User: The target is a DUF3027 domain-containing protein from Actinomycetes: MAEHVGRSKKTLDGIHARWIARRHRNTDDLTYRDEWYDEQCGGCRFWFPLAGEMGSDYGACANGDSPFDGRVMFEHDGCAAFEEADEWVTPESM
The starting design is an 89-residue minibinder: HKPNVMFKVMVTHSSGRLRAKVTIRVDDKEAVVRFSEIDMDRISLTLFLTLRTIFIEDFGYSEEEAEEMARGVTAEMRAVIERKVKAKQ

Predicted complex (target, then binder):
Amino acid sequence: MAEHVGRSKKTLDGIHARWIARRHRNTDDLTYRDEWYDEQCGGCRFWFPLAGEMGSDYGACANGDSPFDGRVMFEHDGCAAFEEADEWVTPESM
Amino acid sequence: HKPNVMFKVMVTHSSGRLRAKVTIRVDDKEAVVRFSEIDMDRISLTLFLTLRTIFIEDFGYSEEEAEEMARGVTAEMRAVIERKVKAKQ
């Protein structure tokens, strides 16, 4: 019986190679815009990281106004509908 | 009068390294500090000095009181940054 793919590093590496090739924004490209560093999927209000090892790099977009809603996205990818999460902390020391 | 302090931290990835953006709000004053690499001692010093300056220049606190408040808030910011950095590794 074949085990879950999440138990095989070799299989996960192969999945990563296929998924990262689909990204729309690549931080290594000369055309990558500086403002996009603040607008990555992994920092978006609508980001749901996958469970397991793949969750360190991939998550689902849940923004109904995004062309990528319902799709698995690379954490460093992005779209024009990005919204920063308002995760404000009030320090206890004050 | 004690100011209302809030902060948020966003850690993102850039070409094989991590970046941080720290947004600090003190009453109606807002400061955004960006770090192109994660060096926790340099980040802590920068955030401490930023807060100290705000407390002295914008709110008139003595140097001693401003440093005490800035030290406390910076320690909490450092803890949040370290947690988010670990989550991204």
How does it sit?

Reply: All structures and binding effects here are computed, not measured. The binder's first strand runs along the target, with F7 pairing backbone to backbone with target V89. Binder V5, F7 and V73 meet target P91, while M6, K8, T23 and R25 surround target W88. Basic side chains pair with the target's acids, and binder residues 12 to 15 and R19 reach the region around target Y37 and Q40.

User: Will H13R with S15E let the binder engage the target more strongly?

Reply: No, less strongly, by prediction. R13 still touches target H76 but lacks the histidine's backbone hydrogen bond to Q40. S15 hydrogen-bonds to target D28, whereas E15 puts a negative charge beside that acid. Repulsion is plausible, though neither edit is tested alone.

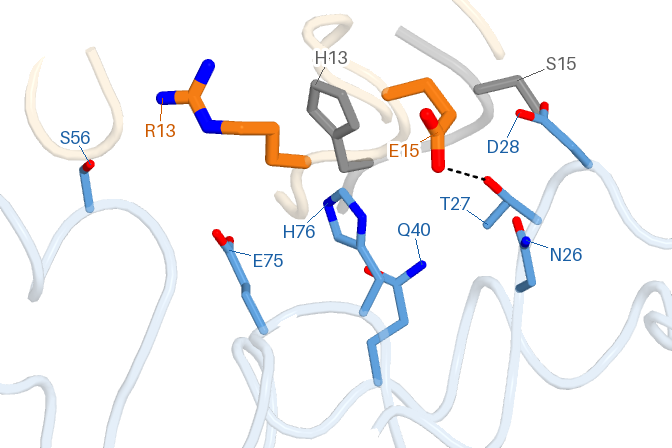
H13R and S15E near target T27, D28, Q40 and H76, with old side chains gray, new ones orange and target residues blue. Throughout, dashed lines are the polar contacts of just the one model drawn; the text follows the consensus of the predictions, so the two can differ.

User: Which better describes the V5S variant, a stronger binder than the incumbent or a weaker one?

Reply: A weaker one, as modelled. On the first strand, serine touches target P91 and M94 just as valine does, but a small polar group probably suits those nonpolar neighbors less well. Binder E76 also loses a hydrogen bond to target S93.

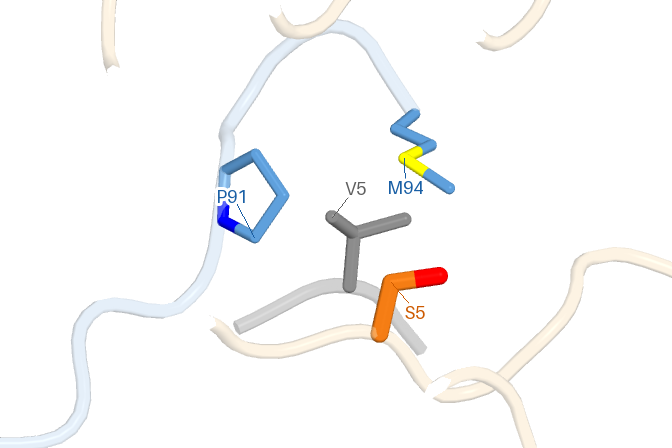
V5S beside target P91 and M94.

User: Does binding survive R19L intact?

Reply: No, it is predicted to weaken. R19, on the second strand, lies against target Y37, and leucine only grazes that ring, perhaps for lack of reach. Binder T12 also loses its hydrogen bond to the Y37 backbone.

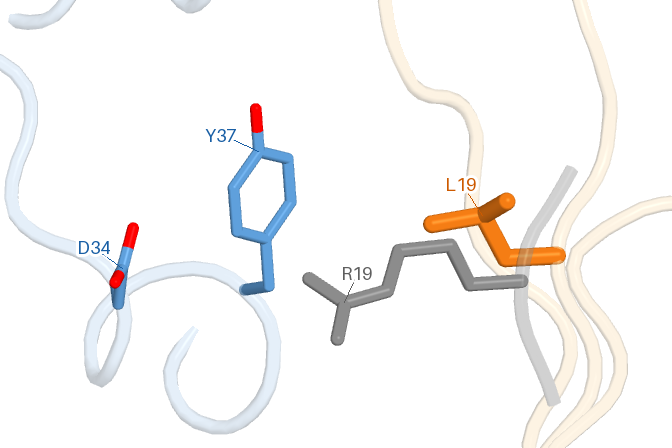
R19L with target D34 and Y37.

User: Could K88A cost the binder some of its grip?

Reply: Yes, the modelled grip loosens. K88, on the second helix, forms a salt bridge with target E75 and a hydrogen bond to the G42 backbone. Alanine has neither the length nor the charge for these and makes no lasting contact.

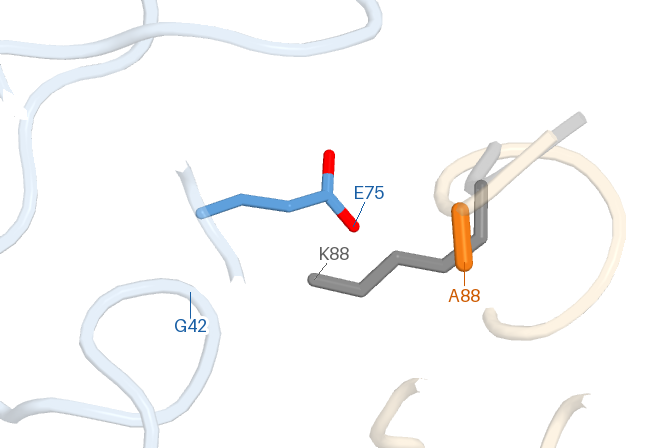
K88A with target G42 and E75.

User: Quick question: does T23L make it bind better?

Reply: No, predicted binding is far worse. Both residues rest against target W88 from the second strand, so the local contact doesn't explain the drop. Binder K8 loses its salt bridge to target D86, and M10 leaves G43, suggesting that the bulkier leucine disturbs the neighboring strand's fit.

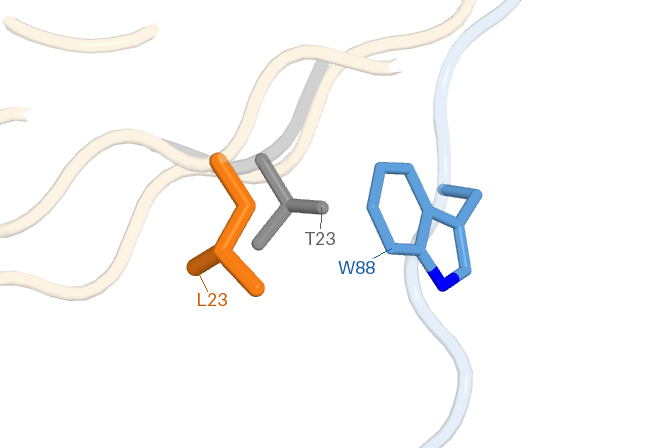
T23L against target W88.

User: Will R19Y give stronger engagement?

Reply: Yes, it is predicted to, and this variant becomes the incumbent. Tyrosine keeps the packing against target Y37 and adds a hydrogen bond to D38; a long ring tipped with a hydroxyl seems suited to both jobs. The first strand also resettles: T12 trades its bond to the target's Y37 backbone for one to Q40 and nestles against G42 and E75, while H13 gives up its bonds to Q40 and H76.

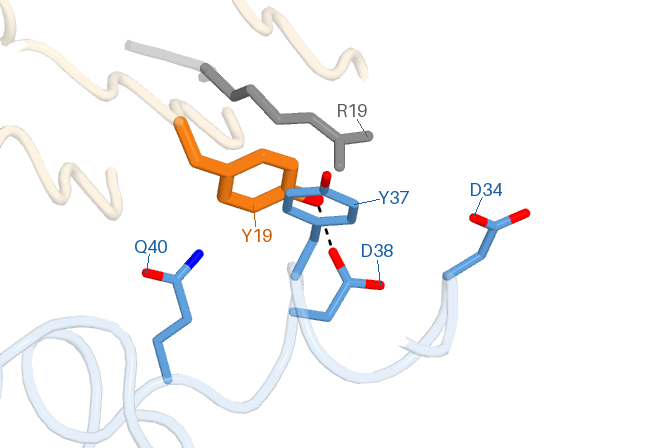
R19Y among target D34, Y37, D38 and Q40.

User: Is the F7V variant stronger or weaker than this incumbent?

Reply: Much weaker, in the prediction. Valine preserves the backbone pairing with target V89 and still touches P91, but loses phenylalanine's packing against V89. The strand pairing apparently needs a large side chain to back it up.

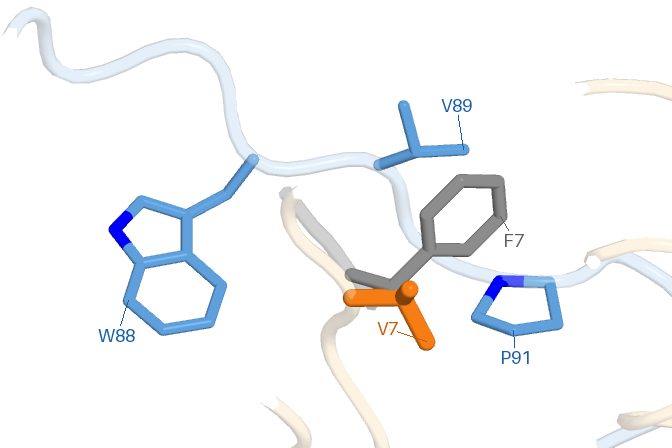
F7V with target W88, V89 and P91.

User: Does binding come through S14A with K88A intact?

Reply: No, computed binding falls sharply. In the incumbent, S14 hydrogen-bonds to target D57, E75 and the S56 backbone, and also contacts H76. Without the hydroxyl, A14 lies against Y37 instead. A88 again gives up the E75 salt bridge. K88A alone weakens the earlier design, but each edit's share here is unknown.

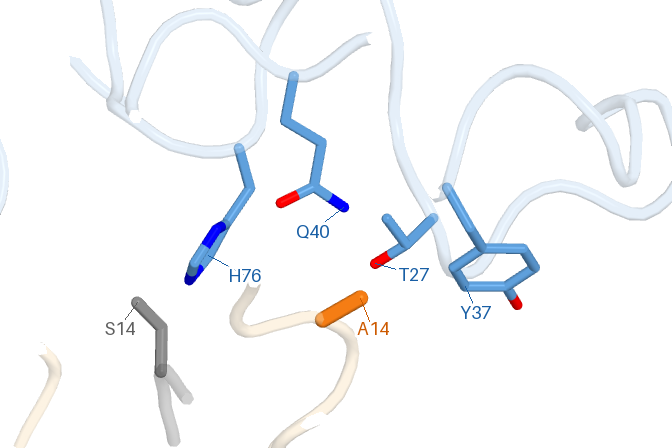
S14A, with the old binder laid onto the new pose, near target T27, Y37, Q40 and H76.

User: Could Y19H loosen the grip?

Reply: Yes, the predicted grip is far looser. Histidine holds neither target Y37 nor D38, and binder T12 loses its contacts with Q40, G42 and E75. A ring alone seems insufficient; tyrosine's length and hydroxyl probably matter.

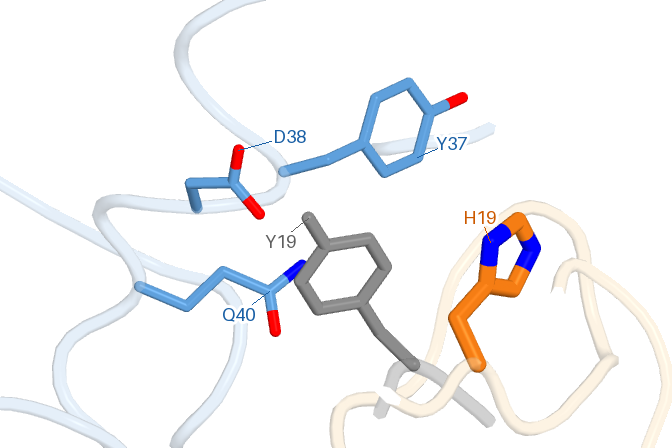
Y19H with target Y37, D38 and Q40.

User: Do T12Y and S14N make it bind better?

Reply: No, modelled binding is much worse. T12 fits against target Q40, G42 and E75, and S14 bonds around D57. Both replacements abandon those sites for Y37, and binder S15 loses its bonds to D57. Larger side chains may not fit here, though the two effects can't be separated.

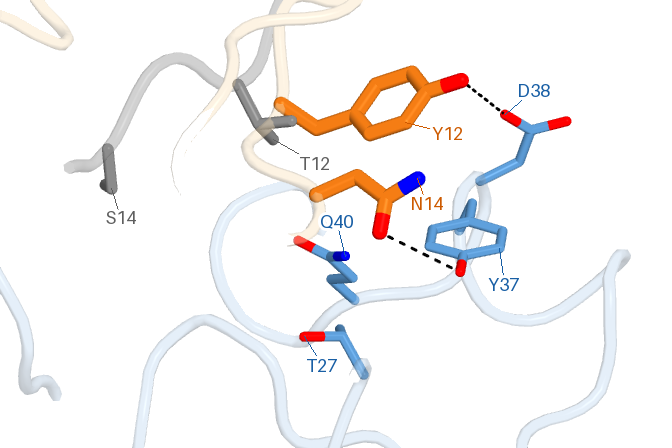
T12Y and S14N, with the old binder laid onto the new pose, near target T27, Y37, D38 and Q40.

User: Will K21L strengthen the engagement?

Reply: No, it is predicted to be far weaker. K21, on the second strand, forms a salt bridge with target E84, which leucine cannot do. Losing that charge is a reasonable explanation, but the variant's placement is too uncertain to describe its contacts.

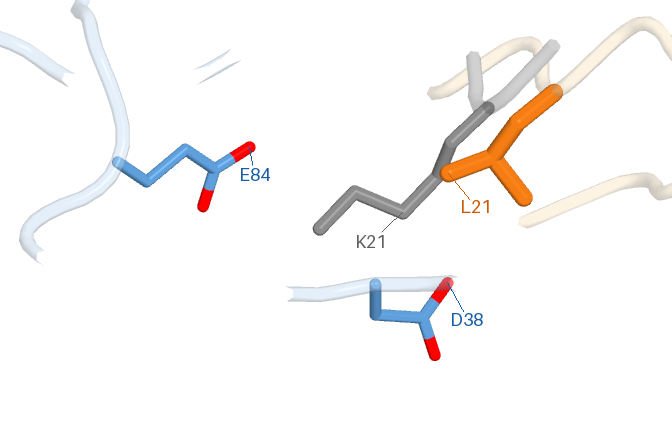
K21L with target D38 and E84.

User: Which describes M10L with K88N, stronger or weaker?

Reply: Weaker by a wide margin, as computed. M10 spans target D38 and G43, while the shorter, branched leucine touches only G43. Neutral N88 loses the E75 salt bridge, and binder T12 slips off Q40 and E75. Either edit could contribute.

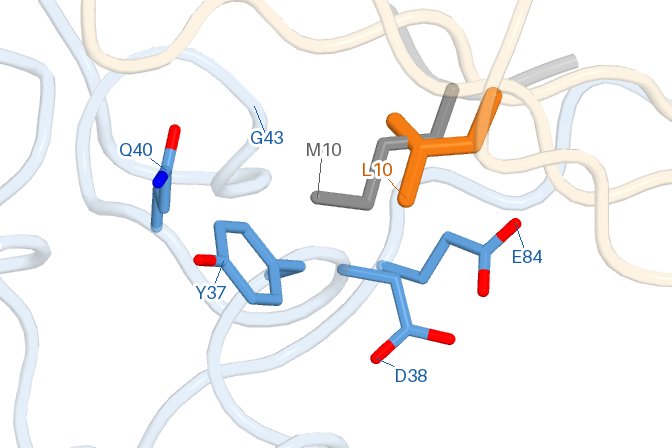
M10L among target Y37, D38, Q40, G43 and E84.

User: Does binding survive T12F with Y19K?

Reply: No, it weakens greatly in the model. F12, like Y12, leaves threonine's site at target Q40 for Y37. K19 keeps neither of tyrosine's contacts, so a positive charge doesn't guarantee pairing with target D38. Both sites are disrupted, and neither edit can be singled out.

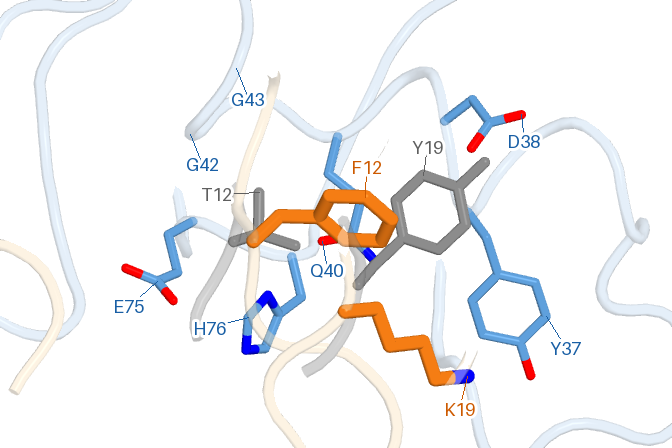
T12F and Y19K with target Y37, D38, Q40, G42 and E75.

User: Could V11Y with R25K cost some grip?

Reply: No, the predicted grip tightens, and both edits join the incumbent. On the first strand, V11 only brushes target G42 and E75, and Y11 only brushes E75. On the second, K25 lies against target W88 as arginine does. Binder K88 gains a hydrogen bond to the target's S56 backbone, while S15 loses one to D57. These contacts don't clearly explain the gain or show which edit supplies it.

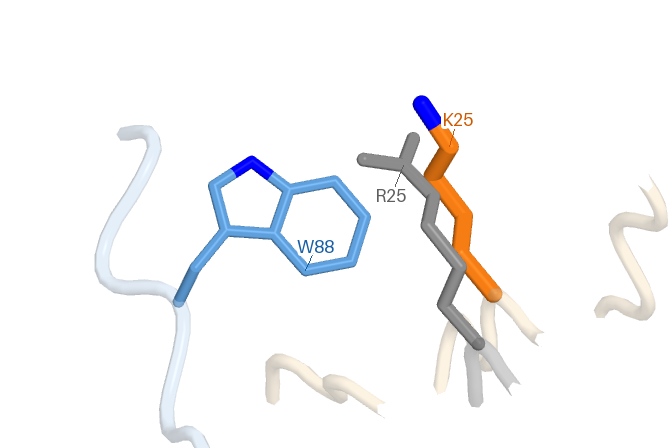
R25K against target W88.

User: Do P3A and V5P improve binding?

Reply: No, expected binding drops steeply. P3, in the binder's opening loop, rests on target M94, a contact alanine loses. P5 keeps M94 but loses valine's contact with P91. Proline also lacks a backbone NH and may distort the strand, although it isn't tested alone.

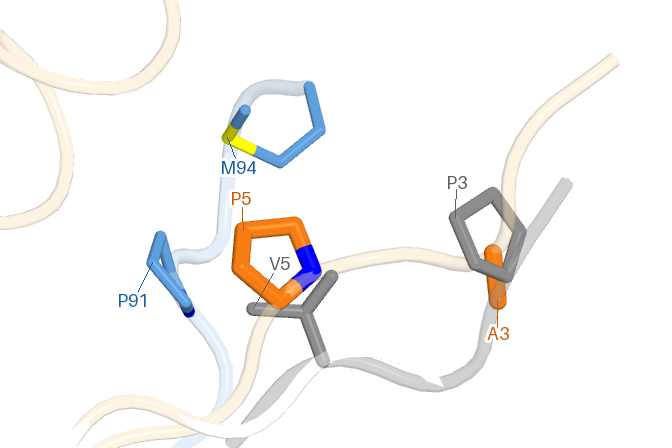
P3A and V5P with target P91 and M94.

User: Will R83K with K88L let it engage more strongly?

Reply: No, far less strongly, by prediction. Position 83, on the second helix, has no persistent target contact with either residue. L88 loses the salt bridge to target E75 and the bond to the S56 backbone, and binder T12 loses contacts too. That points toward K88L, in keeping with K88A, though an indirect effect of R83K remains possible.

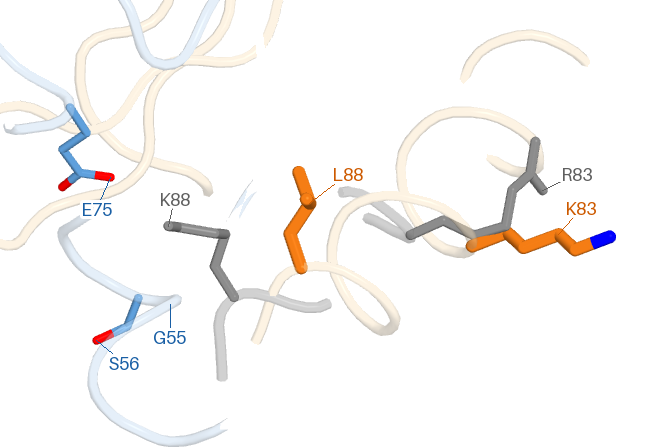
R83K and K88L with target G55, S56 and E75.

User: Which design is best overall?

Reply: The one carrying V11Y, R19Y and R25K: HKPNVMFKVMYTHSSGRLYAKVTIKVDDKEAVVRFSEIDMDRISLTLFLTLRTIFIEDFGYSEEEAEEMARGVTAEMRAVIERKVKAKQ
It is predicted to bind far better than the start, with a confidently modelled interface.

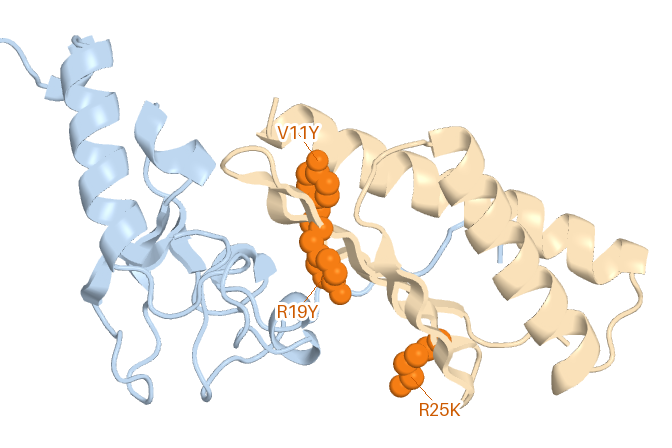
The final complex, with the target pale blue, the binder pale orange and side chains that differ from the start as orange spheres.

User: So what does this target want from a binder?

Reply: The predictions favor a strand paired with target V89, backed by a large aromatic at binder position 7 and nonpolar contacts from V5 and P3 along target P91 and M94. Beside target W88, they prefer threonine to leucine at 23. At 19, tyrosine does best among the residues tried, reaching both target Y37 and D38.

They also favor lysines at binder 21 and 88, facing target E84 and E75. Paired edits suggest, less firmly, keeping methionine at 10 and small hydroxyl-bearing residues at 12 and 14, near target Q40 and D57. Y11 and K25 are supported only together.

The predictions argue against removing those salt bridges, shrinking F7 or Y19, or putting serine at 5. More tentatively, they discourage bulk at 12 and 14, proline in the first strand and an acid beside target D28.